# Nanobody substitutions against a Chloroflexota DUF3553 domain-containing protein

Target sequence: MEAAVTSRLPQPNSTAEPPRPAVRPSEPQFRTGQKVRHAKFGDGVVIESKLTGADEEVAVAFADYGIKKLAASMAKLEVLS

Starting nanobody (VHH), numbered sequentially along the chain: QVQLVESGGGLVQAGGSLRLSCAASGLTFSTYYPGWFRQAPGKEREFVAAINRGGIPNYADSVKGRFTISRDNSKNTQYLQMNSLKPEDTAVYYCAAFWFATGKRKSAELYWGQGTQVTVSS

Co-folded model of the target and the binder:
Amino acid sequence: MEAAVTSRLPQPNSTAEPPRPAVRPSEPQFRTGQKVRHAKFGDGVVIESKLTGADEEVAVAFADYGIKKLAASMAKLEVLS
Amino acid sequence: QVQLVESGGGLVQAGGSLRLSCAASGLTFSTYYPGWFRQAPGKEREFVAAINRGGIPNYADSVKGRFTISRDNSKNTQYLQMNSLKPEDTAVYYCAAFWFATGKRKSAELYWGQGTQVTVSS
């Protein structure tokens, strides 16, 4: 379900919630220009991030793996700065 | 010092074409991916296009089939060819570079140009 490593957890928002599930983000956890690390792809820079309903799609530029579109819940991205 | 300088913006009628250029200095062409973003009045800056070192482009859905990103490594310059322009393409267009340090520990940065205005009239 949730694979992204972030410290973003707000309390559950007031829209679209019951029966009481996992917290859905109300804003993207990642922003253009953030430096991130992926265990396989190494260090990268966030190009853009968009909410996709229950998840977030993060496009990241990696030095040796090109541009990857990753599901925030699965990618386990670590924010470096 | 890294510098990105855009040119080629202007006023064009709907259906028309423009080509934006961005000259980079202070960066070696093999150390960055070129990109373009844009910001319309009252909106957040949004991704338009980027191209990796292997020449594989990525485009925002709103511009696919109409815009083409390219680069000329010998001139350290990137381009955005914009065809079939629509009034909703009106924005300030920003050249971007996704830069990666080489060496034992990789690092990454995002550099921006100052922007060039594109206005598409109906």
């Amino acid at each position: 379900m949730e694979a992204a490593v972030t410290s973003r957890l707000p309390q559950p928002n007031s829209t679209a919630e019951p029966p009481r599930p996992a917290v859905r983000p109300s804003e993207p956890q990642f922003r253009t220009g953030q430096k991130v690390r992926h265990a396989k792809f190494g260090d990268g820079v966030v190009i853009e991030s968009k909410l996709t309903g229950a998840d977030e799609e993060v496009a990241v530029a990696f030095a040796d793996y090109g541009i990857k579109k990753l599901a925030a819940s699965m990618a386990k991205l670590e924010v470096l700065s | 010092q890294v510098q990105l300088v855009e040119s080629g913006g202007g006023l064009v009628q709907a259906g028309g074409s423009l080509r934006l250029s961005c000259a980079a200095s202070g960066l070696t062409f093999s150390t960055y991916y070129p990109g373009w973003f844009r910001q319309a009045p009252g909106k957040e800056r949004e991704f338009v296009a980027a191209i990796n070192r292997g020449g594989i482009p990525n485009y925002a859905d709103s511009v696919k089939g109409r815009f083409t990103i390219s680069r000329d490594n010998s001139k350290n310059t990137q381009y955005l060819q914009m065809n079939s322009l629509k009034p909703e393409d009106t924005a300030v267009y920003y050249c971007a570079a996704f830069w990666f340090a080489t060496g034992k520990r990789k690092s990454a940065e995002l550099y921006w140009g100052q922007g060039t205005q594109v206005t598409v009239s109906s």

All structures and binding outcomes here were computed, not measured.

## The binder's CDR3 and position 58

Round 1. Relative to the starting sequence, p.Phe100Tyr + p.Lys106Ala made the predicted interaction far weaker. The binder's Phe100 had rested against target Ala61, Phe62 and Ala63, and its Lys106 had formed a salt bridge with target Asp64. The variant had no reliable pose, so neither the added hydroxyl nor the lost charge could be singled out.

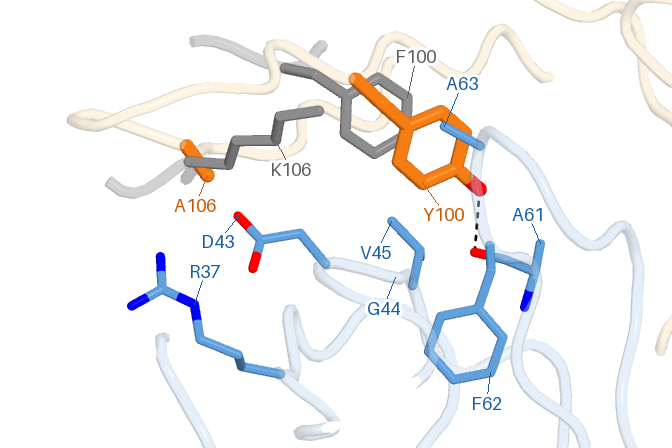
p.Phe100Tyr + p.Lys106Ala near target Ala61, Phe62 and Ala63, with old side chains gray, new ones orange and target residues blue. The close-ups each come from a single predicted structure, whose polar contacts are dashed; the discussion ignores those that don't recur across predictions.

Round 2. p.Lys106Asp + p.Ala108Leu was expected to weaken the complex greatly. The pair put an acid where the binder had met target Asp64 and enlarged a small residue lying against target Gly44 and Val45. Repulsion or crowding was plausible, but the pose was too uncertain to tell.

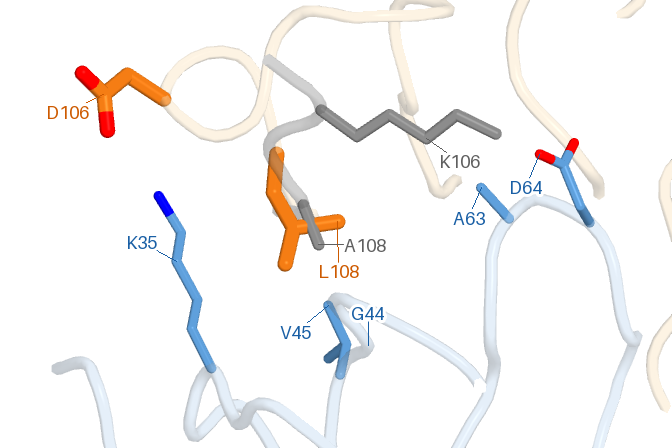
p.Lys106Asp + p.Ala108Leu with target Gly44, Val45 and Asp64.

Round 3. Modelling placed p.Phe100Tyr + p.Leu110Pro below the parent sequence, still the starting nanobody. The binder's Leu110 had covered target Thr32, Gly33 and Val45. Proline offers less reach and constrains the backbone, though no trustworthy pose showed its effect.

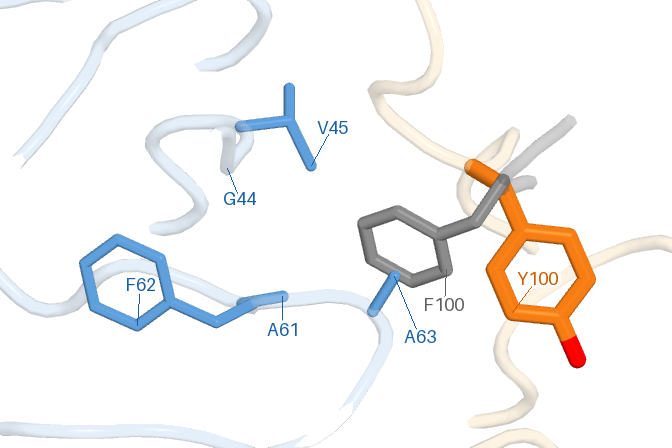
p.Phe100Tyr beside target Ala61, Phe62 and Ala63.

Round 4. With p.Asn58Lys + p.Phe100Tyr in place, predicted engagement of the target was worse than the parent's. Binder Asn58, in CDR2, had touched target Ile67; the new contacts could not be established. Every variant carrying Tyr100 had lost ground, casting suspicion on its hydroxyl, but it was never tested alone.

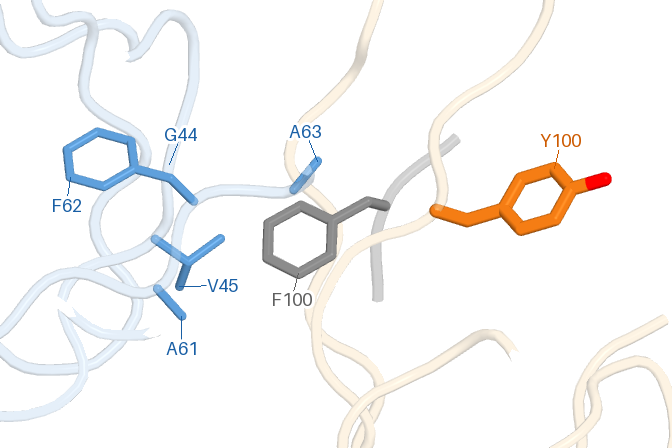
p.Phe100Tyr with target residues Ala61 to Ala63.

Round 5. Relative to the parent sequence, p.Asn58Tyr + p.Ala108Pro made the predicted interaction stronger. Binder Tyr58 kept the contact with target Ile67, reached Ala59 and Lys69, and hydrogen-bonded to Glu48. Binder Pro108 added target Asp43 to Gly44 and Val45, perhaps also stiffening CDR3.

Elsewhere, binder Asp61 gained a salt bridge with target Lys50, while binder Lys106 and Phe37 lost target Asp64 and Ile47, respectively. Both substitutions were carried forward, with the credit undivided.

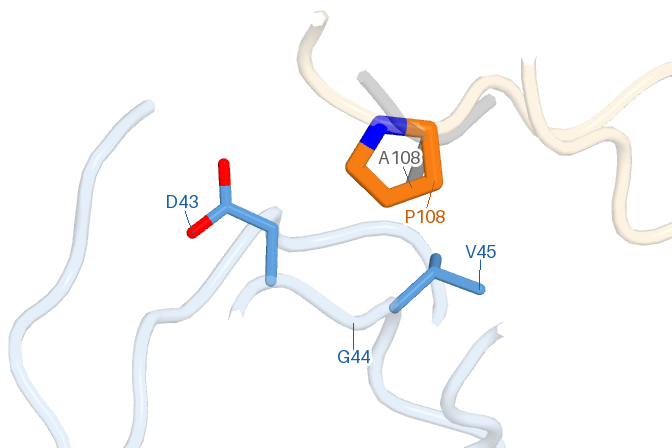
p.Ala108Pro against target Asp43, Gly44 and Val45.

Round 6. p.Ser107Leu was expected to strengthen the complex. The binder's serine had touched only target Lys35, whereas leucine also reached Leu80, and binder Leu110 picked up a contact with target Gly33. A nonpolar side chain probably suited the leucine and the aliphatic stem of the lysine. Leu107 joined the parent sequence.

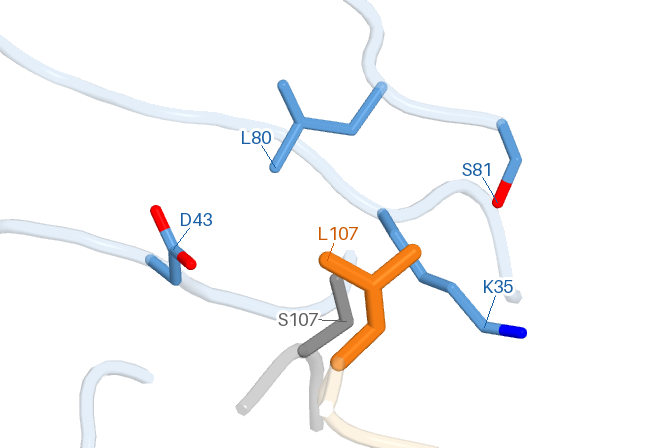
p.Ser107Leu near target Lys35 and Leu80.

## The binder's CDR2 and CDR3 contacts

Round 7. The computed ranking put p.Arg53Trp + p.Pro108Lys far below the parent sequence. Binder Arg53 had bonded to the backbone of target Ala63 and paired with Asp64; tryptophan merely grazed Ala63. Binder Lys108 kept none of proline's steady contacts with target Asp43 to Val45, suggesting a poor fit for a long, flexible side chain, although both sites changed together.

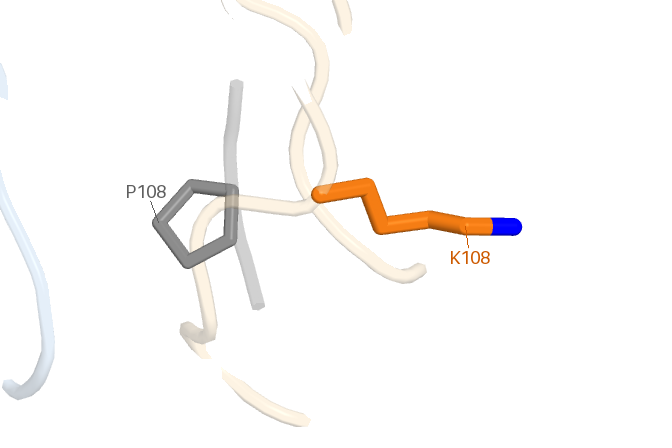
p.Pro108Lys, with the old binder laid onto the new pose and no target residue near enough to draw.

Round 8. With p.Tyr58Thr in place, the target was predicted to be engaged less well than by the parent. Threonine lost the hydrogen bond to target Glu48 and the contact with Ala59, and only brushed Ile67 and Lys69. It appeared too short to replace a ring that supplied both packing and a distant hydroxyl.

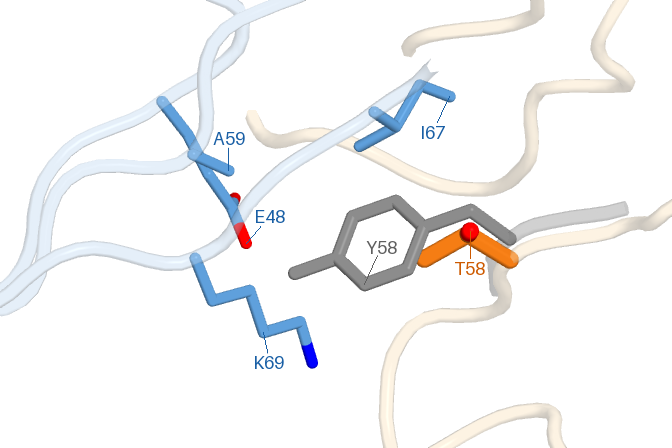
p.Tyr58Thr facing target Glu48, Ala59, Ile67 and Lys69.

Round 9. Relative to the parent sequence, p.Arg53Thr left the predicted interaction about the same, and it was not adopted. Threonine gave up both of arginine's bonds, to target Ala63 and Asp64, and made no lasting contact. Those bonds apparently contributed little, as can happen when water competes for polar groups.

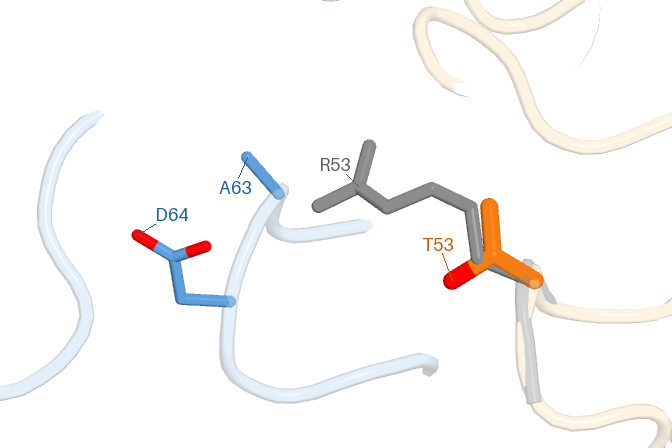
p.Arg53Thr near target Ala63 and Asp64.

Round 10. p.Leu107Glu was expected to weaken the complex. Glutamate still lay against target Lys35 but formed no salt bridge with it, and the contact with target Leu80 disappeared. Nonpolar surface seemed more useful here than an opposite charge.

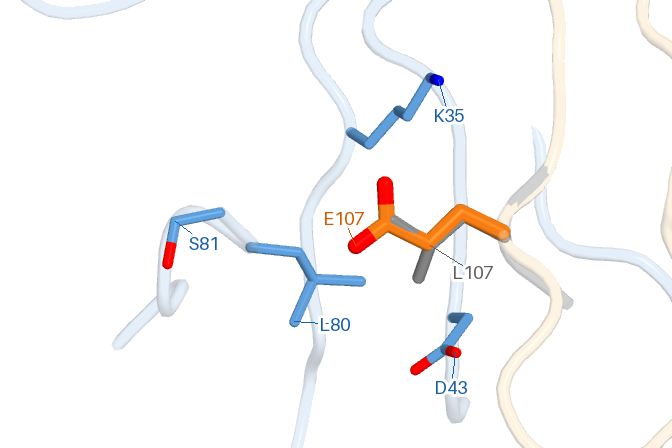
p.Leu107Glu beside target Lys35 and Leu80.

Round 11. Modelling ranked p.Arg53Glu + p.Phe98Tyr far below the parent sequence. Binder Glu53 brought a negative charge close to target Asp64. In CDR3, Tyr98 kept target Ile47 and Ala61 but lost Val45. Binder Tyr33 also lost its hold on target Phe62, Ile67 and the Gly66 backbone, despite gains elsewhere. Repulsion and a hydroxyl on a hydrophobic patch could both have contributed.

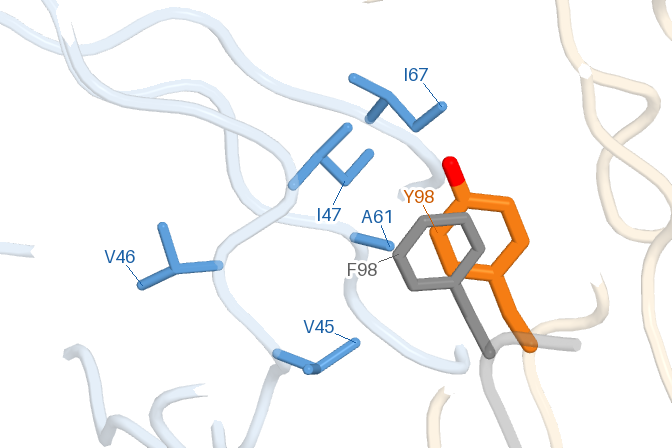
p.Phe98Tyr over target Val45, Ile47 and Ala61.

Round 12. With p.Leu107Tyr in place, predicted engagement was far poorer than the parent's. Tyrosine held neither target Lys35 nor Leu80. Losses spread to binder Tyr33, Arg53 and Tyr58, which lost links to target Phe62, Asp64 and Glu48, respectively. The ring may have been too bulky for the site leucine occupied.

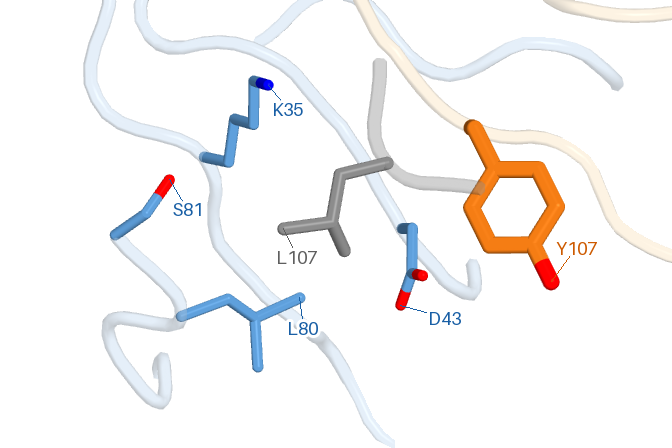
p.Leu107Tyr near target Lys35, Asp43 and Leu80.

Round 13. Relative to the parent sequence, p.Phe98His + p.Leu110Ile made the predicted interaction weaker. Binder His98 retained only Ile47 of the target's Val45, Ile47 and Ala61 patch, while Ile110 traded target Gly33 for Val45. In CDR2, Asn52 gained target Ile67 and Arg53 lost both bonds. A smaller, more polar ring at 98 was one plausible cause.

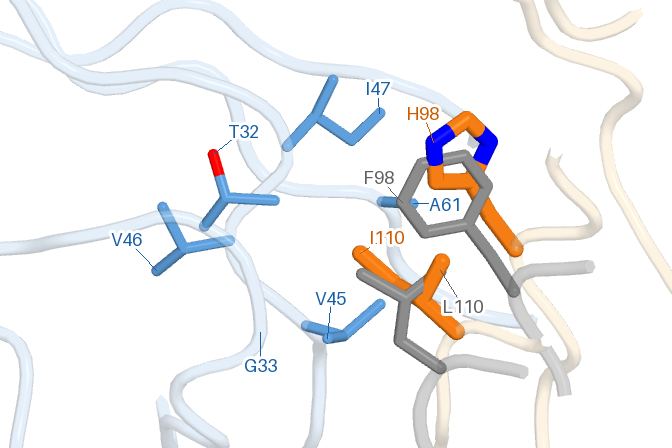
p.Phe98His + p.Leu110Ile with target Gly33, Val45, Ile47 and Ala61.

## CDR1, CDR2 and CDR3 around target Ala61 to Ile67

Round 14. p.Tyr33Pro + p.Leu110Phe was expected to weaken the complex severely. Binder Tyr33, in CDR1, had packed against target Ala61, Phe62, Gly66 and Ile67 and hydrogen-bonded to the backbone of Phe62, Ala63 and Gly66. Proline sustained none of this. Binder Phe110 reached target Val45 and Ile47 as well as Gly33, but the pose shifted, bringing binder Arg105 near the like-charged target Arg37.

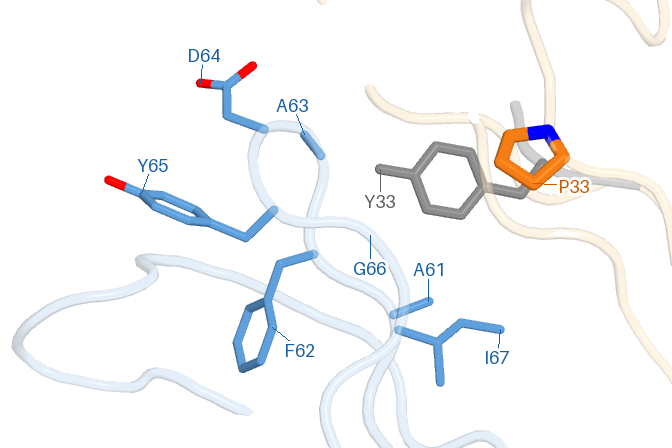
p.Tyr33Pro against the target segment from Ala61 to Ile67.

Round 15. The computed ranking placed p.Tyr33His + p.Phe100Pro far beneath the parent sequence. Binder His33 touched only target Gly66, without the backbone hydrogen bonds, and Pro100 kept target Phe62 and Ala63 but lost Ala61. Shrinking both rings probably left this segment poorly covered.

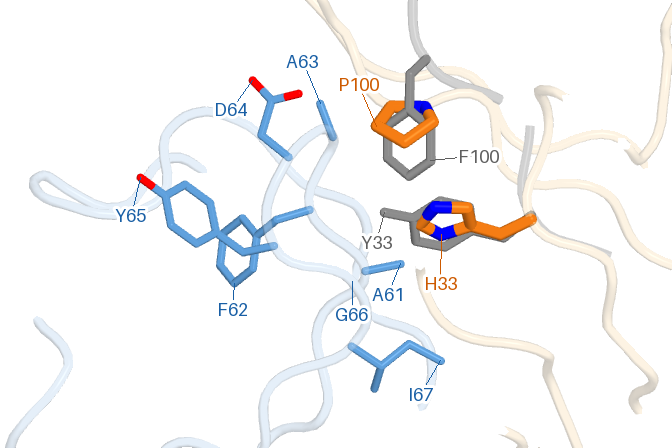
p.Tyr33His + p.Phe100Pro with target Ala61, Phe62, Ala63 and Gly66.

Round 16. With p.Arg53Asn + p.Lys104Gly in place, the target was predicted to be engaged better than by the parent. Asparagine dropped the bonds to target Ala63 and Asp64, and binder position 104 had no steady contact before or after. The contacts did not explain the gain. Both substitutions entered the parent sequence.

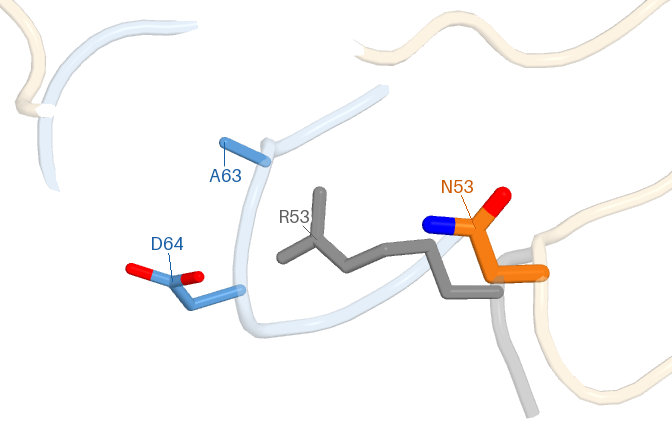
p.Arg53Asn near target Ala63 and Asp64.

Round 17. Relative to the new parent, p.Tyr33Phe + p.Pro34Leu made the predicted interaction far weaker. Binder Phe33 still lay against target Ala61 to Ala63 and Gly66 but made no hydrogen bonds. The pose moved, and binder Tyr58 lost target Glu48, Ala59 and Lys69. The missing hydroxyl was a likely cause, though binder Leu34, which like proline made no steady contact, might have reshaped CDR1.

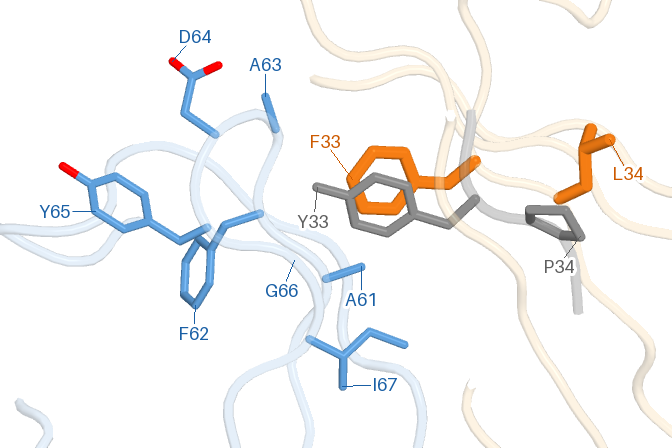
p.Tyr33Phe + p.Pro34Leu beside target Ala61, Phe62, Ala63 and Gly66.

Round 18. p.Tyr32Ala + p.Phe98Ile was expected to weaken the complex. Binder Ile98 touched the same target Val45, Ile47 and Ala61 as phenylalanine, and binder position 32 made no steady contact in either form. With only small rearrangements elsewhere, the contacts offered no clear explanation.

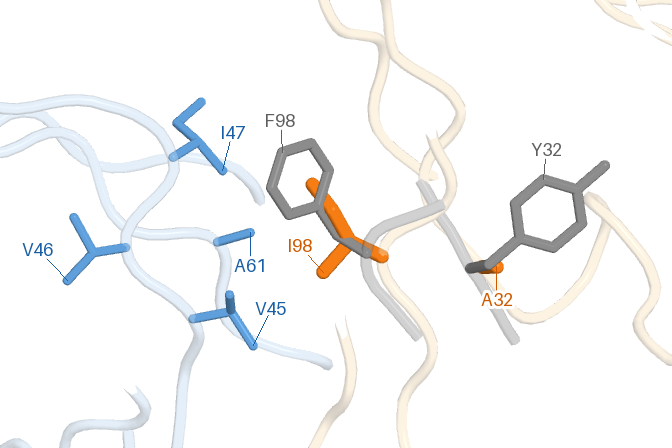
p.Tyr32Ala + p.Phe98Ile with target Val45, Ile47 and Ala61.

Round 19. Modelling put p.Tyr33Leu + p.Leu107Tyr far below the parent sequence. Binder Leu33 only skimmed target Ala61, Gly66 and Ile67, Tyr107 lost target Lys35, and the pose shifted. Tyr107 had already been costly alone, so the share due to Leu33 was unknown.

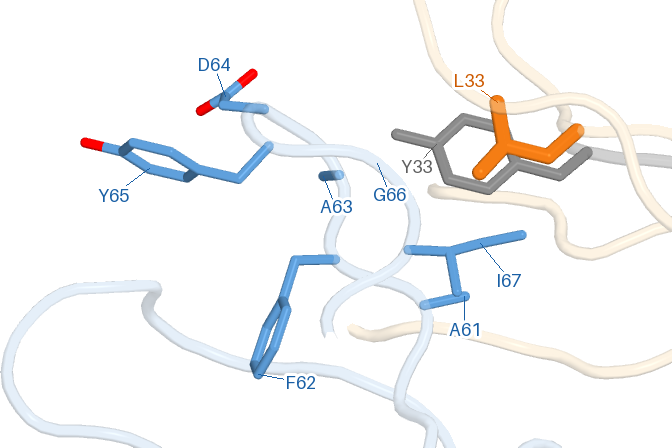
p.Tyr33Leu near target Ala61, Gly66 and Ile67.

## The interface as a whole

The best design came from round 16 and carried p.Arg53Asn + p.Asn58Tyr + p.Lys104Gly + p.Ser107Leu + p.Ala108Pro. Its predicted binding was far better than the starting nanobody's, with a confidently modelled interface.

Final sequence: QVQLVESGGGLVQAGGSLRLSCAASGLTFSTYYPGWFRQAPGKEREFVAAINNGGIPYYADSVKGRFTISRDNSKNTQYLQMNSLKPEDTAVYYCAAFWFATGGRKLPELYWGQGTQVTVSS

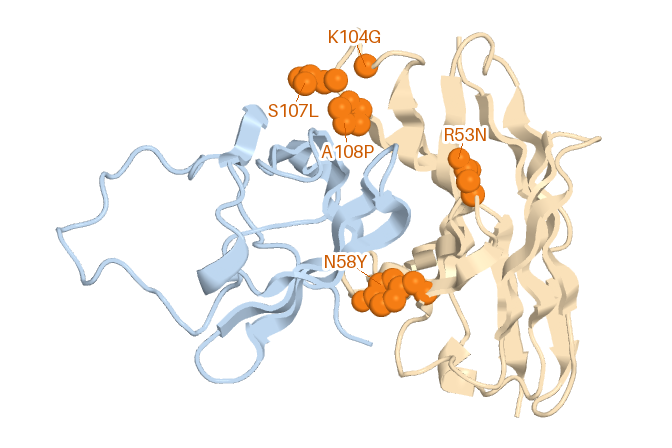
The final complex, with the target pale blue, the binder pale orange and side chains differing from the start as orange spheres.

The predictions favored a binder that covered the target's nonpolar strand surface with aromatic rings and anchored them with hydrogen bonds. That meant tyrosine at binder 33, bonding to the target backbone at Phe62, Ala63 and Gly66, and tyrosine at 58, spanning target Glu48, Ala59, Ile67 and Lys69. Phenylalanine was preferred at binder 98, over target Val45, Ile47 and Ala61, and at 100, over Ala61 to Ala63. Positions 33, 98 and 100 were only changed in pairs, so those preferences were less certain.

Further along CDR3, the models favored a medium-sized aliphatic residue at 107 against target Lys35, compact proline at 108 against Asp43 to Val45, and leucine at 110 against Gly33. Binder Glu109 paired with target Lys35, and framework Phe37, Phe47 and Trp112 met target Thr32, Ile47 and Glu48, though these binder residues were never varied.

A salt bridge to target Asp64 appeared dispensable, and a small neutral polar residue sufficed at binder 53. The predictions argued against threonine at 58 and glutamate or tyrosine at 107 and, more tentatively, against acids near target Asp64, long side chains at 108, added polarity at 98 or 100, and any replacement of Tyr33.